The target is [ribosomal protein bS18]-alanine N-acetyltransferase from Erysipelotrichaceae: MIRQANEQDLKALARLEGRSFQNPWTIENIQQDLKVNPFSTILVDEEDGRIRAYLDLWITFEKAQIARIATDPEFRKQGLAKALIQKGIEMAQEQQAEEFSLDVRVSNQPAIALYESMGFIILHRSKNYYEGKEDGLLMAMGI

The starting antibody Fv, numbered sequentially along each chain: VH: EVQLQQSGAELVKPGASVKLSCTASGFTFTNHRSHWVKQRPEQGLEWIGRINFDRGYIKYDPKFQGKATITADTSSNSAYLQLSSLTSEDTAVYYCSRSYVLEGPYYWGQGTLVTVSA VL: DIQMTQSPSSLSASLGGKVTITCKASQDVGYSLAWYQHKPGKGPRLLIHYIDDLQPGIPSRFSGSGSGRDYSFSISNLEPEDIATYYCLQYFSPYTFGGGTKLEIK

In silico complex, binder last:
Amino acid sequence: MIRQANEQDLKALARLEGRSFQNPWTIENIQQDLKVNPFSTILVDEEDGRIRAYLDLWITFEKAQIARIATDPEFRKQGLAKALIQKGIEMAQEQQAEEFSLDVRVSNQPAIALYESMGFIILHRSKNYYEGKEDGLLMAMGI
Amino acid sequence: EVQLQQSGAELVKPGASVKLSCTASGFTFTNHRSHWVKQRPEQGLEWIGRINFDRGYIKYDPKFQGKATITADTSSNSAYLQLSSLTSEDTAVYYCSRSYVLEGPYYWGQGTLVTVSA
Amino acid sequence: DIQMTQSPSSLSASLGGKVTITCKASQDVGYSLAWYQHKPGKGPRLLIHYIDDLQPGIPSRFSGSGSGRDYSFSISNLEPEDIATYYCLQYFSPYTFGGGTKLEIK
Repeated sequence: MIRQANEQDLKALARLEGRSFQNPWTIENIQQDLKVNPFSTILVDEEDGRIRAYLDLWITFEKAQIARIATDPEFRKQGLAKALIQKGIEMAQEQQAEEFSLDVRVSNQPAIALYESMGFIILHRSKNYYEGKEDGLLMAMGI
Repeated sequence: EVQLQQSGAELVKPGASVKLSCTASGFTFTNHRSHWVKQRPEQGLEWIGRINFDRGYIKYDPKFQGKATITADTSSNSAYLQLSSLTSEDTAVYYCSRSYVLEGPYYWGQGTLVTVSA
Repeated sequence: DIQMTQSPSSLSASLGGKVTITCKASQDVGYSLAWYQHKPGKGPRLLIHYIDDLQPGIPSRFSGSGSGRDYSFSISNLEPEDIATYYCLQYFSPYTFGGGTKLEIK
């Protein structure tokens, strides 16, 4: 079920980061967005006490962007990311956002295909955006 | 093909108001903005503001807050620019434009000349 | 409000030559940077958006580049039809045009 994260989720989010990324966000990075950043909302998918996916959404006036999204490798391809993004779009629309964007690795074809199916288009490709080694795609949609 | 048709030239007195119109034809996109842009004689382009047609959200350049009022009528596919308390500084060509929310101004009208003269 | 400093304000070049126009933003505008051509008696014409994405029907002799705060626009193999005033536009927040560059061809 999708809900907003709270401070009790911090360790679980850090573990999910470690399971999902070679360069995970630090617990301090996650805590910054969870407790301090007024533009951030963190959504989690939780089932049976386990956080299976999360979305860190930044909303600044007319613009909304995904700062981070992760699905536990064990639970991928079950529509968790799509559901989180759909909820994020609804929240952004409620705050009068008009634009919704994200960055994604060029190699992440499954994610790119998902985003295109949801109405995202590719706006720009940034050379060596990730770790100075892999290009990134800026994708966006009007909401 | 998309065409933006602007209302005709205006000659107005200082202190008066004027309302300019811009009607789109052939436009079928959703999630779009209408823009207004000012160009004084021998000057550059100045963005005045925009309105989101689908949501109704409006944003102005601070220079034009209180001077300009942008409205839209979705049933006629028209946008409007009202200029109030006219002075000689308002003598300019005014352009309308349309774009997706993800883009800058894309389709443009031919402009409407407003002349403020006593 | 984001300021856009465009230079030069005017330039003159020969047919077949190349010109470069620059814009500097007062802060990072990301990819929200466009270039317009404006001829007397007509509305502006979008040439490039997203820094370097050439619009359909615009010749490949037009190009854009840049990042962060520093952006460039170039026209190669200049033709008589290129006589115009050119503007950059940031459309990150809200929108700001550069001061324009009047291009003449000898």

All structures and binding outcomes here are computed predictions, and none has been measured.

Heavy-chain Arg33 forms salt bridges with target Glu98 and Glu99, and heavy-chain Tyr57 rests against target Gln96 and Glu98. Light-chain Tyr31 lies on target His124 and Leu138 and hydrogen-bonds to Ser126. What's the verdict on heavy-chain R33Y and Y57W with light-chain Y31F? Unfavourable, with far weaker predicted binding. The mutant has no reliable pose. Losing a charge and a hydrogen-bonding hydroxyl could both matter, but the changes cannot be separated.

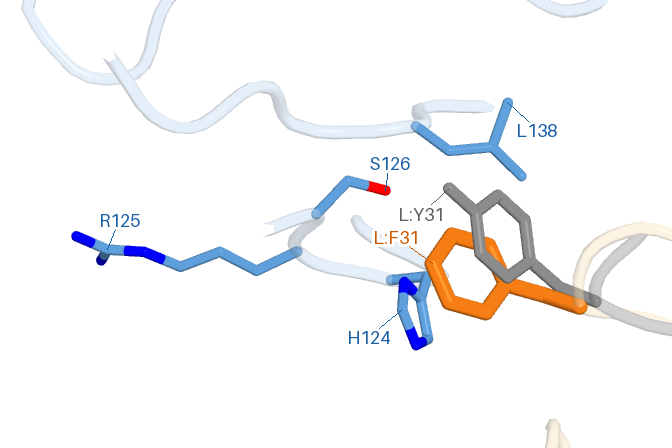
Light-chain Y31F, overlaid on the earlier pose near target His124, Ser126 and Leu138, with the old side chain gray, the new one orange and target residues blue. Throughout, dashed lines are the polar contacts of just the one model drawn; the text goes by what most predictions agree on, which may be fewer bonds.

Heavy-chain Leu102, in CDR-H3, nestles against target Glu99, Ile121, Ala140 and Met141. How does binding shift, if at all, when heavy-chain L102F joins R33K at the salt-bridging position? It is predicted to shift sharply downward, and no dependable pose emerges. Lysine keeps the charge but may lack arginine's reach, or phenylalanine may crowd this largely hydrophobic patch.

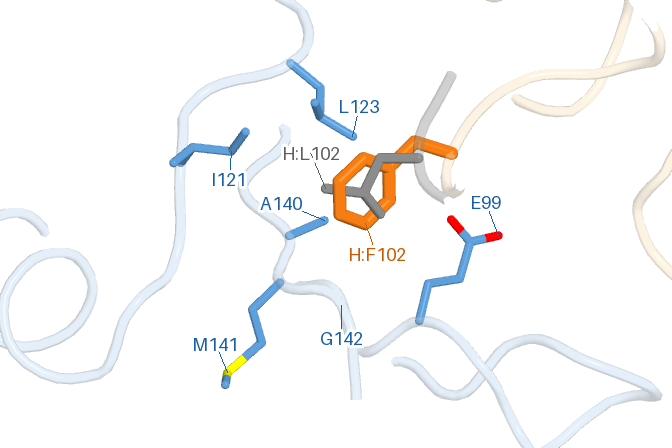
Heavy-chain L102F beside target Glu99, Ile121, Ala140 and Met141.

Heavy-chain Val101 grazes target Glu98, Glu99 and Gly142. True or false: heavy-chain V101R, with light-chain Y31T at the tyrosine on target His124 and Leu138, changes binding very little? False; predicted binding deteriorates. The pose is uncertain, but threonine probably covers less surface than the ring, and arginine may not fit despite the nearby acids.

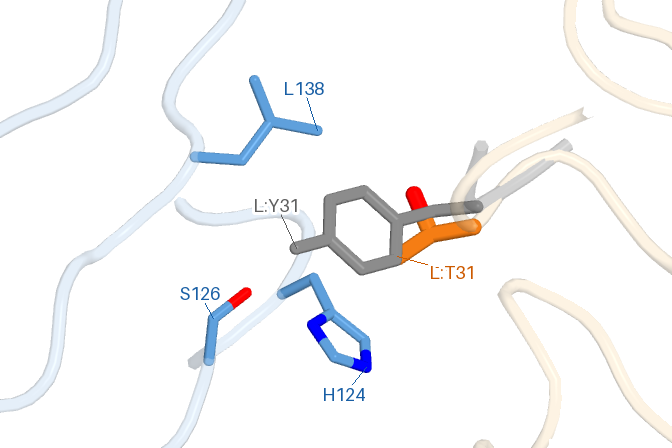
Light-chain Y31T, overlaid on the earlier pose near target His124, Ser126 and Leu138.

Heavy-chain Arg50 pairs with target Glu62. Could you say whether heavy-chain R50Y is favourable alongside Y57H, at the contact with target Gln96 and Glu98, and L102I, on the hydrophobic patch? No, the combination is predicted to be very unfavourable. The model cannot place it reliably. The lost salt bridge is one suspect, though either other change could contribute.

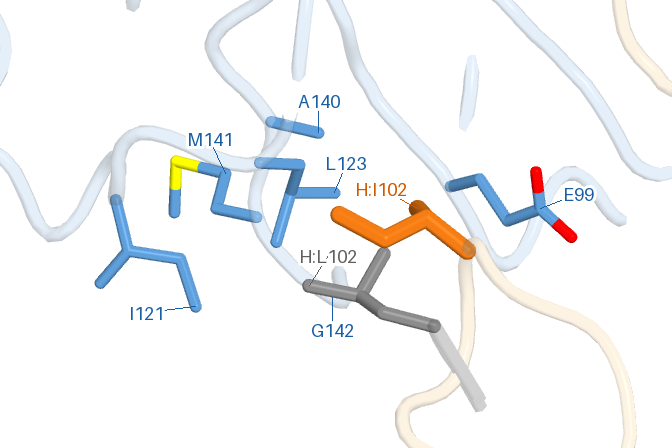
Heavy-chain L102I beside target Glu99, Ile121, Ala140 and Met141.

In CDR-L2, light-chain Asp52 brushes target His124, while Asp53 has no lasting contact. Suppose I claim that light-chain D52G with D53N binds about as well as the running best, still the starting design. True or false? False; the mutant is predicted to bind better and becomes the running best. Gly52 makes no stable contact and Asn53 only skims target Leu123, so contacts explain little. Shedding negative charge near an acidic surface may help.

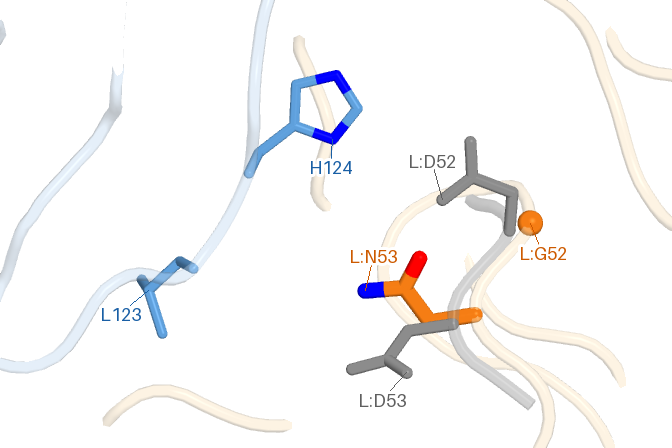
Light-chain D52G and D53N near target Leu123 and His124.

Heavy-chain Glu103 has no consistent partner on the target. What's the verdict on E103Y? Favourable: predicted binding improves, and the change is kept. Tyr103 lightly touches target Ile121 and Leu123, and heavy-chain Asn31 gains contact with target Ile143. A ring probably suits these hydrophobic neighbours better than a carboxylate.

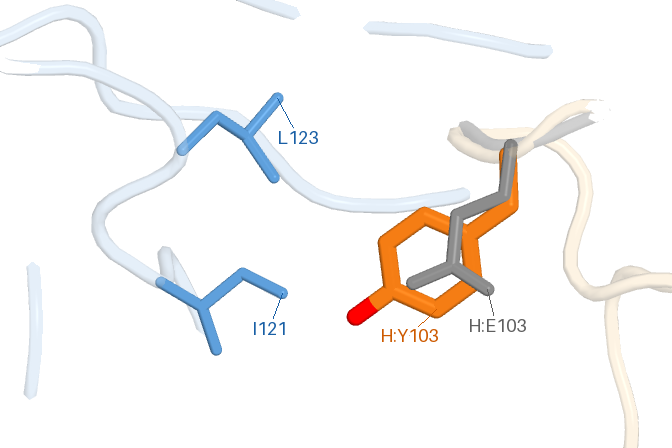
Heavy-chain E103Y near target Ile121 and Leu123.

Heavy-chain Arg33 still bridges target Glu98 and Glu99. Which way does binding move, if at all, with R33Y alone? Downward, in the prediction. Tyr33 leans on Glu98, but both salt bridges are gone. This isolated change suggests that the acidic pair wants a positive partner.

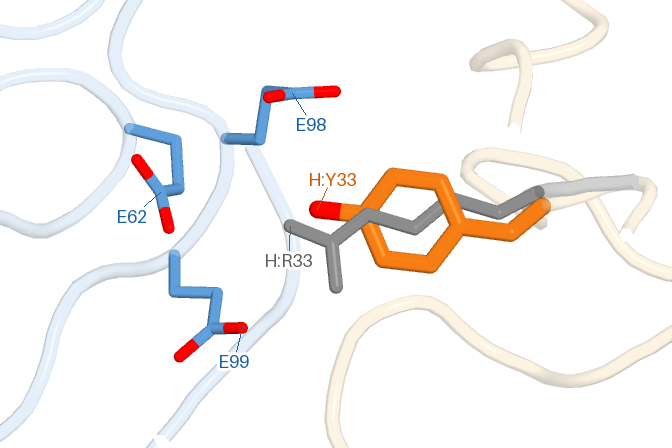
Heavy-chain R33Y near target Glu62, Glu98 and Glu99.

Light-chain Tyr91 and Ser93, in CDR-L3, make no regular contact with the target. True or false: light-chain Y91W and S93G, with heavy-chain R33Y at the acidic pair, leave binding much as in the running best? False; modelled binding deteriorates greatly, with no trustworthy pose. The drop exceeds that of R33Y alone, so the light-chain changes seem to add a cost in this setting.

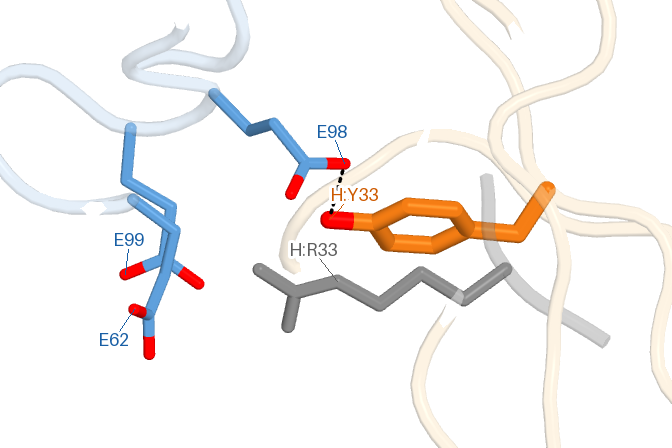
Heavy-chain R33Y, from the triple mutant, near target Glu62, Glu98 and Glu99.

Now leave light-chain Ser93 alone. Is it favourable to replace just the salt-bridging arginine and the non-contacting tyrosine, with heavy-chain R33Y and light-chain Y91W? No, it is predicted to be strongly unfavourable, again without a reliable pose. So the large drop does not need S93G. Tryptophan appears to be poorly tolerated together with heavy-chain Tyr33, for reasons the contacts do not reveal.

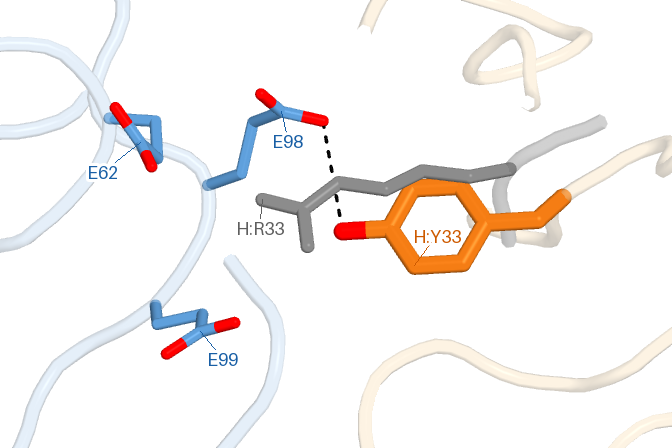
Heavy-chain R33Y, from the double mutant, near target Glu62, Glu98 and Glu99.

Heavy-chain Tyr100 sits against target Gly142 and hydrogen-bonds to its backbone, while heavy-chain Val101 now presses on target Glu98 and Glu99. Would you accept that Y100L with V101S binds about as well as the running best? The prediction says it binds far worse, and offers no credible pose. Both side chains shrink, which may remove support from CDR-H3.

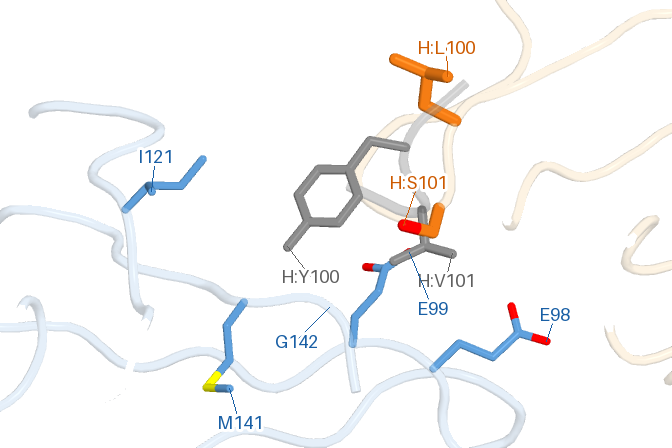
Heavy-chain Y100L and V101S near target Glu98, Glu99 and Gly142.

Heavy-chain Asn31 touches target Gly142 and Ile143 and hydrogen-bonds to the Gly142 backbone; light-chain Ser32 and Tyr91 have no steady partners. What's the verdict on heavy-chain N31K with light-chain S32Y and Y91W? Favourable: computed binding improves, and all three are carried forward.

Lys31 keeps the packing without the hydrogen bond. Tyr32 and Trp91 both lie against target Lys63, and Trp91 adds a backbone hydrogen bond to it. Heavy-chain Arg33 gains a salt bridge to target Glu62, and heavy-chain Arg50 one to Glu98, while heavy-chain Tyr100 loses its packing on Gly142 and light-chain Tyr31 its bond to Ser126. Rings plausibly suit lysine's long hydrocarbon stem. No single change can take the credit, but Trp91 is evidently acceptable in this company, with Arg33 intact.

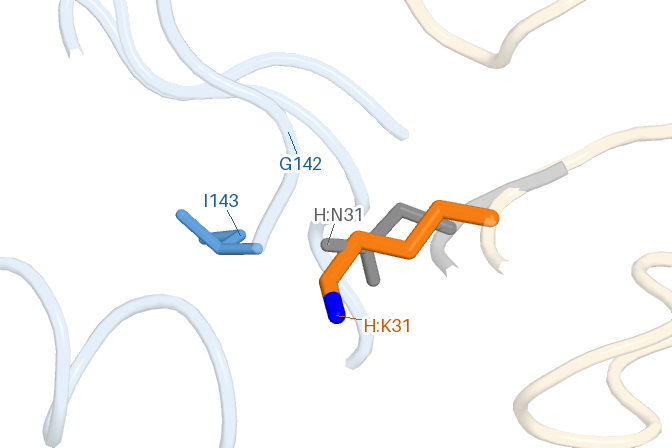
Heavy-chain N31K beside target Gly142 and Ile143.

Heavy-chain Arg55 hydrogen-bonds to the backbone of target Ile143, and light-chain Gly52 has no stable contact. How does binding shift, if at all, with heavy-chain R55K and light-chain G52D? It is predicted to shift upward, giving a new running best. Lys55 keeps the bond, and the restored Asp52 hydrogen-bonds to target His124. Light-chain Tyr50 loses its packing on His124, Asn53 its bond to that histidine, and Phe92 its backbone bond to target Lys63. Aspartate may be the better partner for His124, which cautions against crediting the earlier gain to its removal.

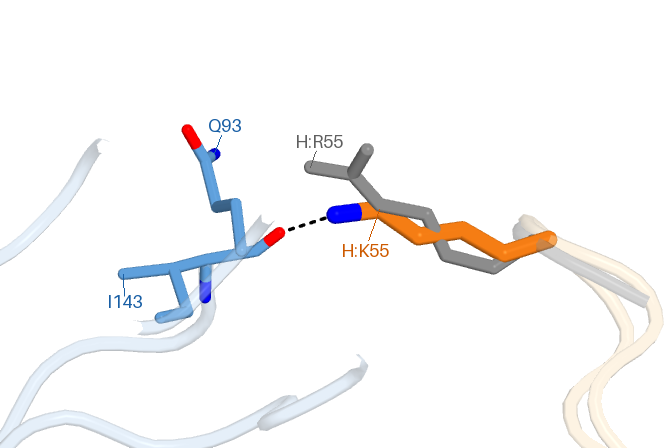
Heavy-chain R55K near target Gln93 and Ile143.

Heavy-chain Arg33 now pairs with target Glu62, Glu98 and Glu99, and light-chain Phe92 rests on target Thr60 and Lys63. True or false: heavy-chain R33Y with light-chain F92Y makes little difference? False; predicted binding deteriorates. Tyr33 touches and hydrogen-bonds to Glu98, while Tyr92 makes a backbone bond to Lys63 but leaves Thr60. Heavy-chain Lys59 trades target Phe61 for a salt bridge to Glu62, and contacts from heavy-chain Lys55 and light-chain Trp91 are lost. The missing arginine is the likeliest cause, given its effect alone.

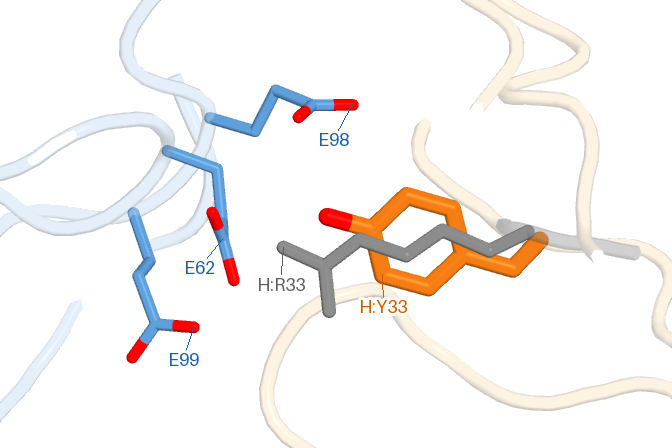
Heavy-chain R33Y near target Glu62, Glu98 and Glu99.

Light-chain Tyr31 covers target Asp103, His124 and Leu138 and hydrogen-bonds to Asp103, while light-chain Asp52 bonds to His124. May I ask whether Y31Q with D52N is favourable? No, it is predicted to be unfavourable. Yet Gln31 hydrogen-bonds to target Asp103, His124 and Ser126, and Asn52 keeps its bond. Light-chain Tyr50 regains packing on His124, but light-chain Trp91 and Phe92 lose theirs on target Lys63 and Thr60, respectively. Extra hydrogen bonds may not repay the loss of a ring, a charge, or both.

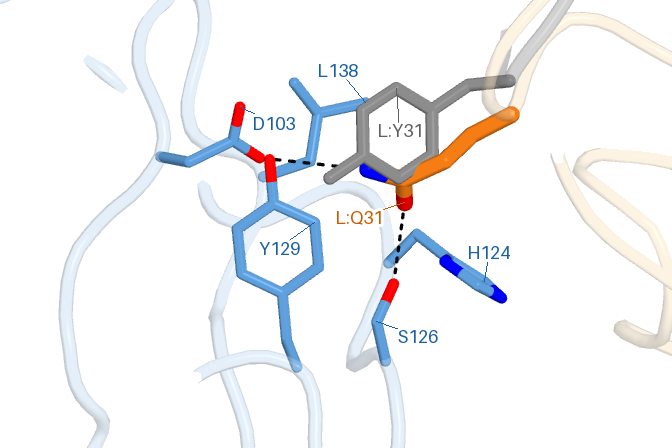
Light-chain Y31Q near target Asp103, His124, Ser126 and Leu138.

The best design overall carries heavy-chain N31K, R55K and E103Y with light-chain S32Y, D53N and Y91W. It has a confidently modelled interface and is predicted to bind far better than the start: VH: EVQLQQSGAELVKPGASVKLSCTASGFTFTKHRSHWVKQRPEQGLEWIGRINFDKGYIKYDPKFQGKATITADTSSNSAYLQLSSLTSEDTAVYYCSRSYVLYGPYYWGQGTLVTVSA VL: DIQMTQSPSSLSASLGGKVTITCKASQDVGYYLAWYQHKPGKGPRLLIHYIDNLQPGIPSRFSGSGSGRDYSFSISNLEPEDIATYYCLQWFSPYTFGGGTKLEIK

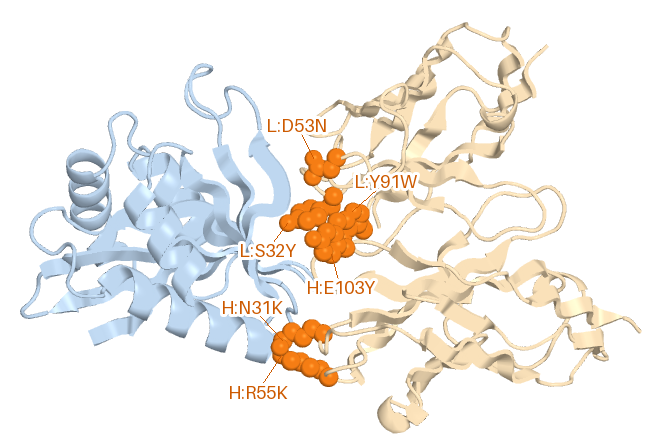
The final complex, with the target pale blue, the binder pale orange and side chains that differ from the start as orange spheres.

So what does this target want? The predictions favor arginines at heavy-chain 33 and 50 facing target Glu62, Glu98 and Glu99, with the clearest evidence for 33. They favor hydrophobic side chains near target Ile121 and Leu123, supplied by heavy-chain Leu102 and Tyr103. Changes tested only in groups point to aromatic rings at light-chain 32 and 91 joining Phe92 around target Lys63, to light-chain Tyr31 and Asp52 at target His124, and to lysines at heavy-chain 31 and 55 by target Ile143.

They disfavor tyrosine at heavy-chain 33 and glutamate at heavy-chain 103. Be wary, too, of replacing light-chain Tyr31 or heavy-chain Tyr57, Tyr100, Val101 and Leu102: every mutant that does so is predicted to bind worse, although each carries other changes as well.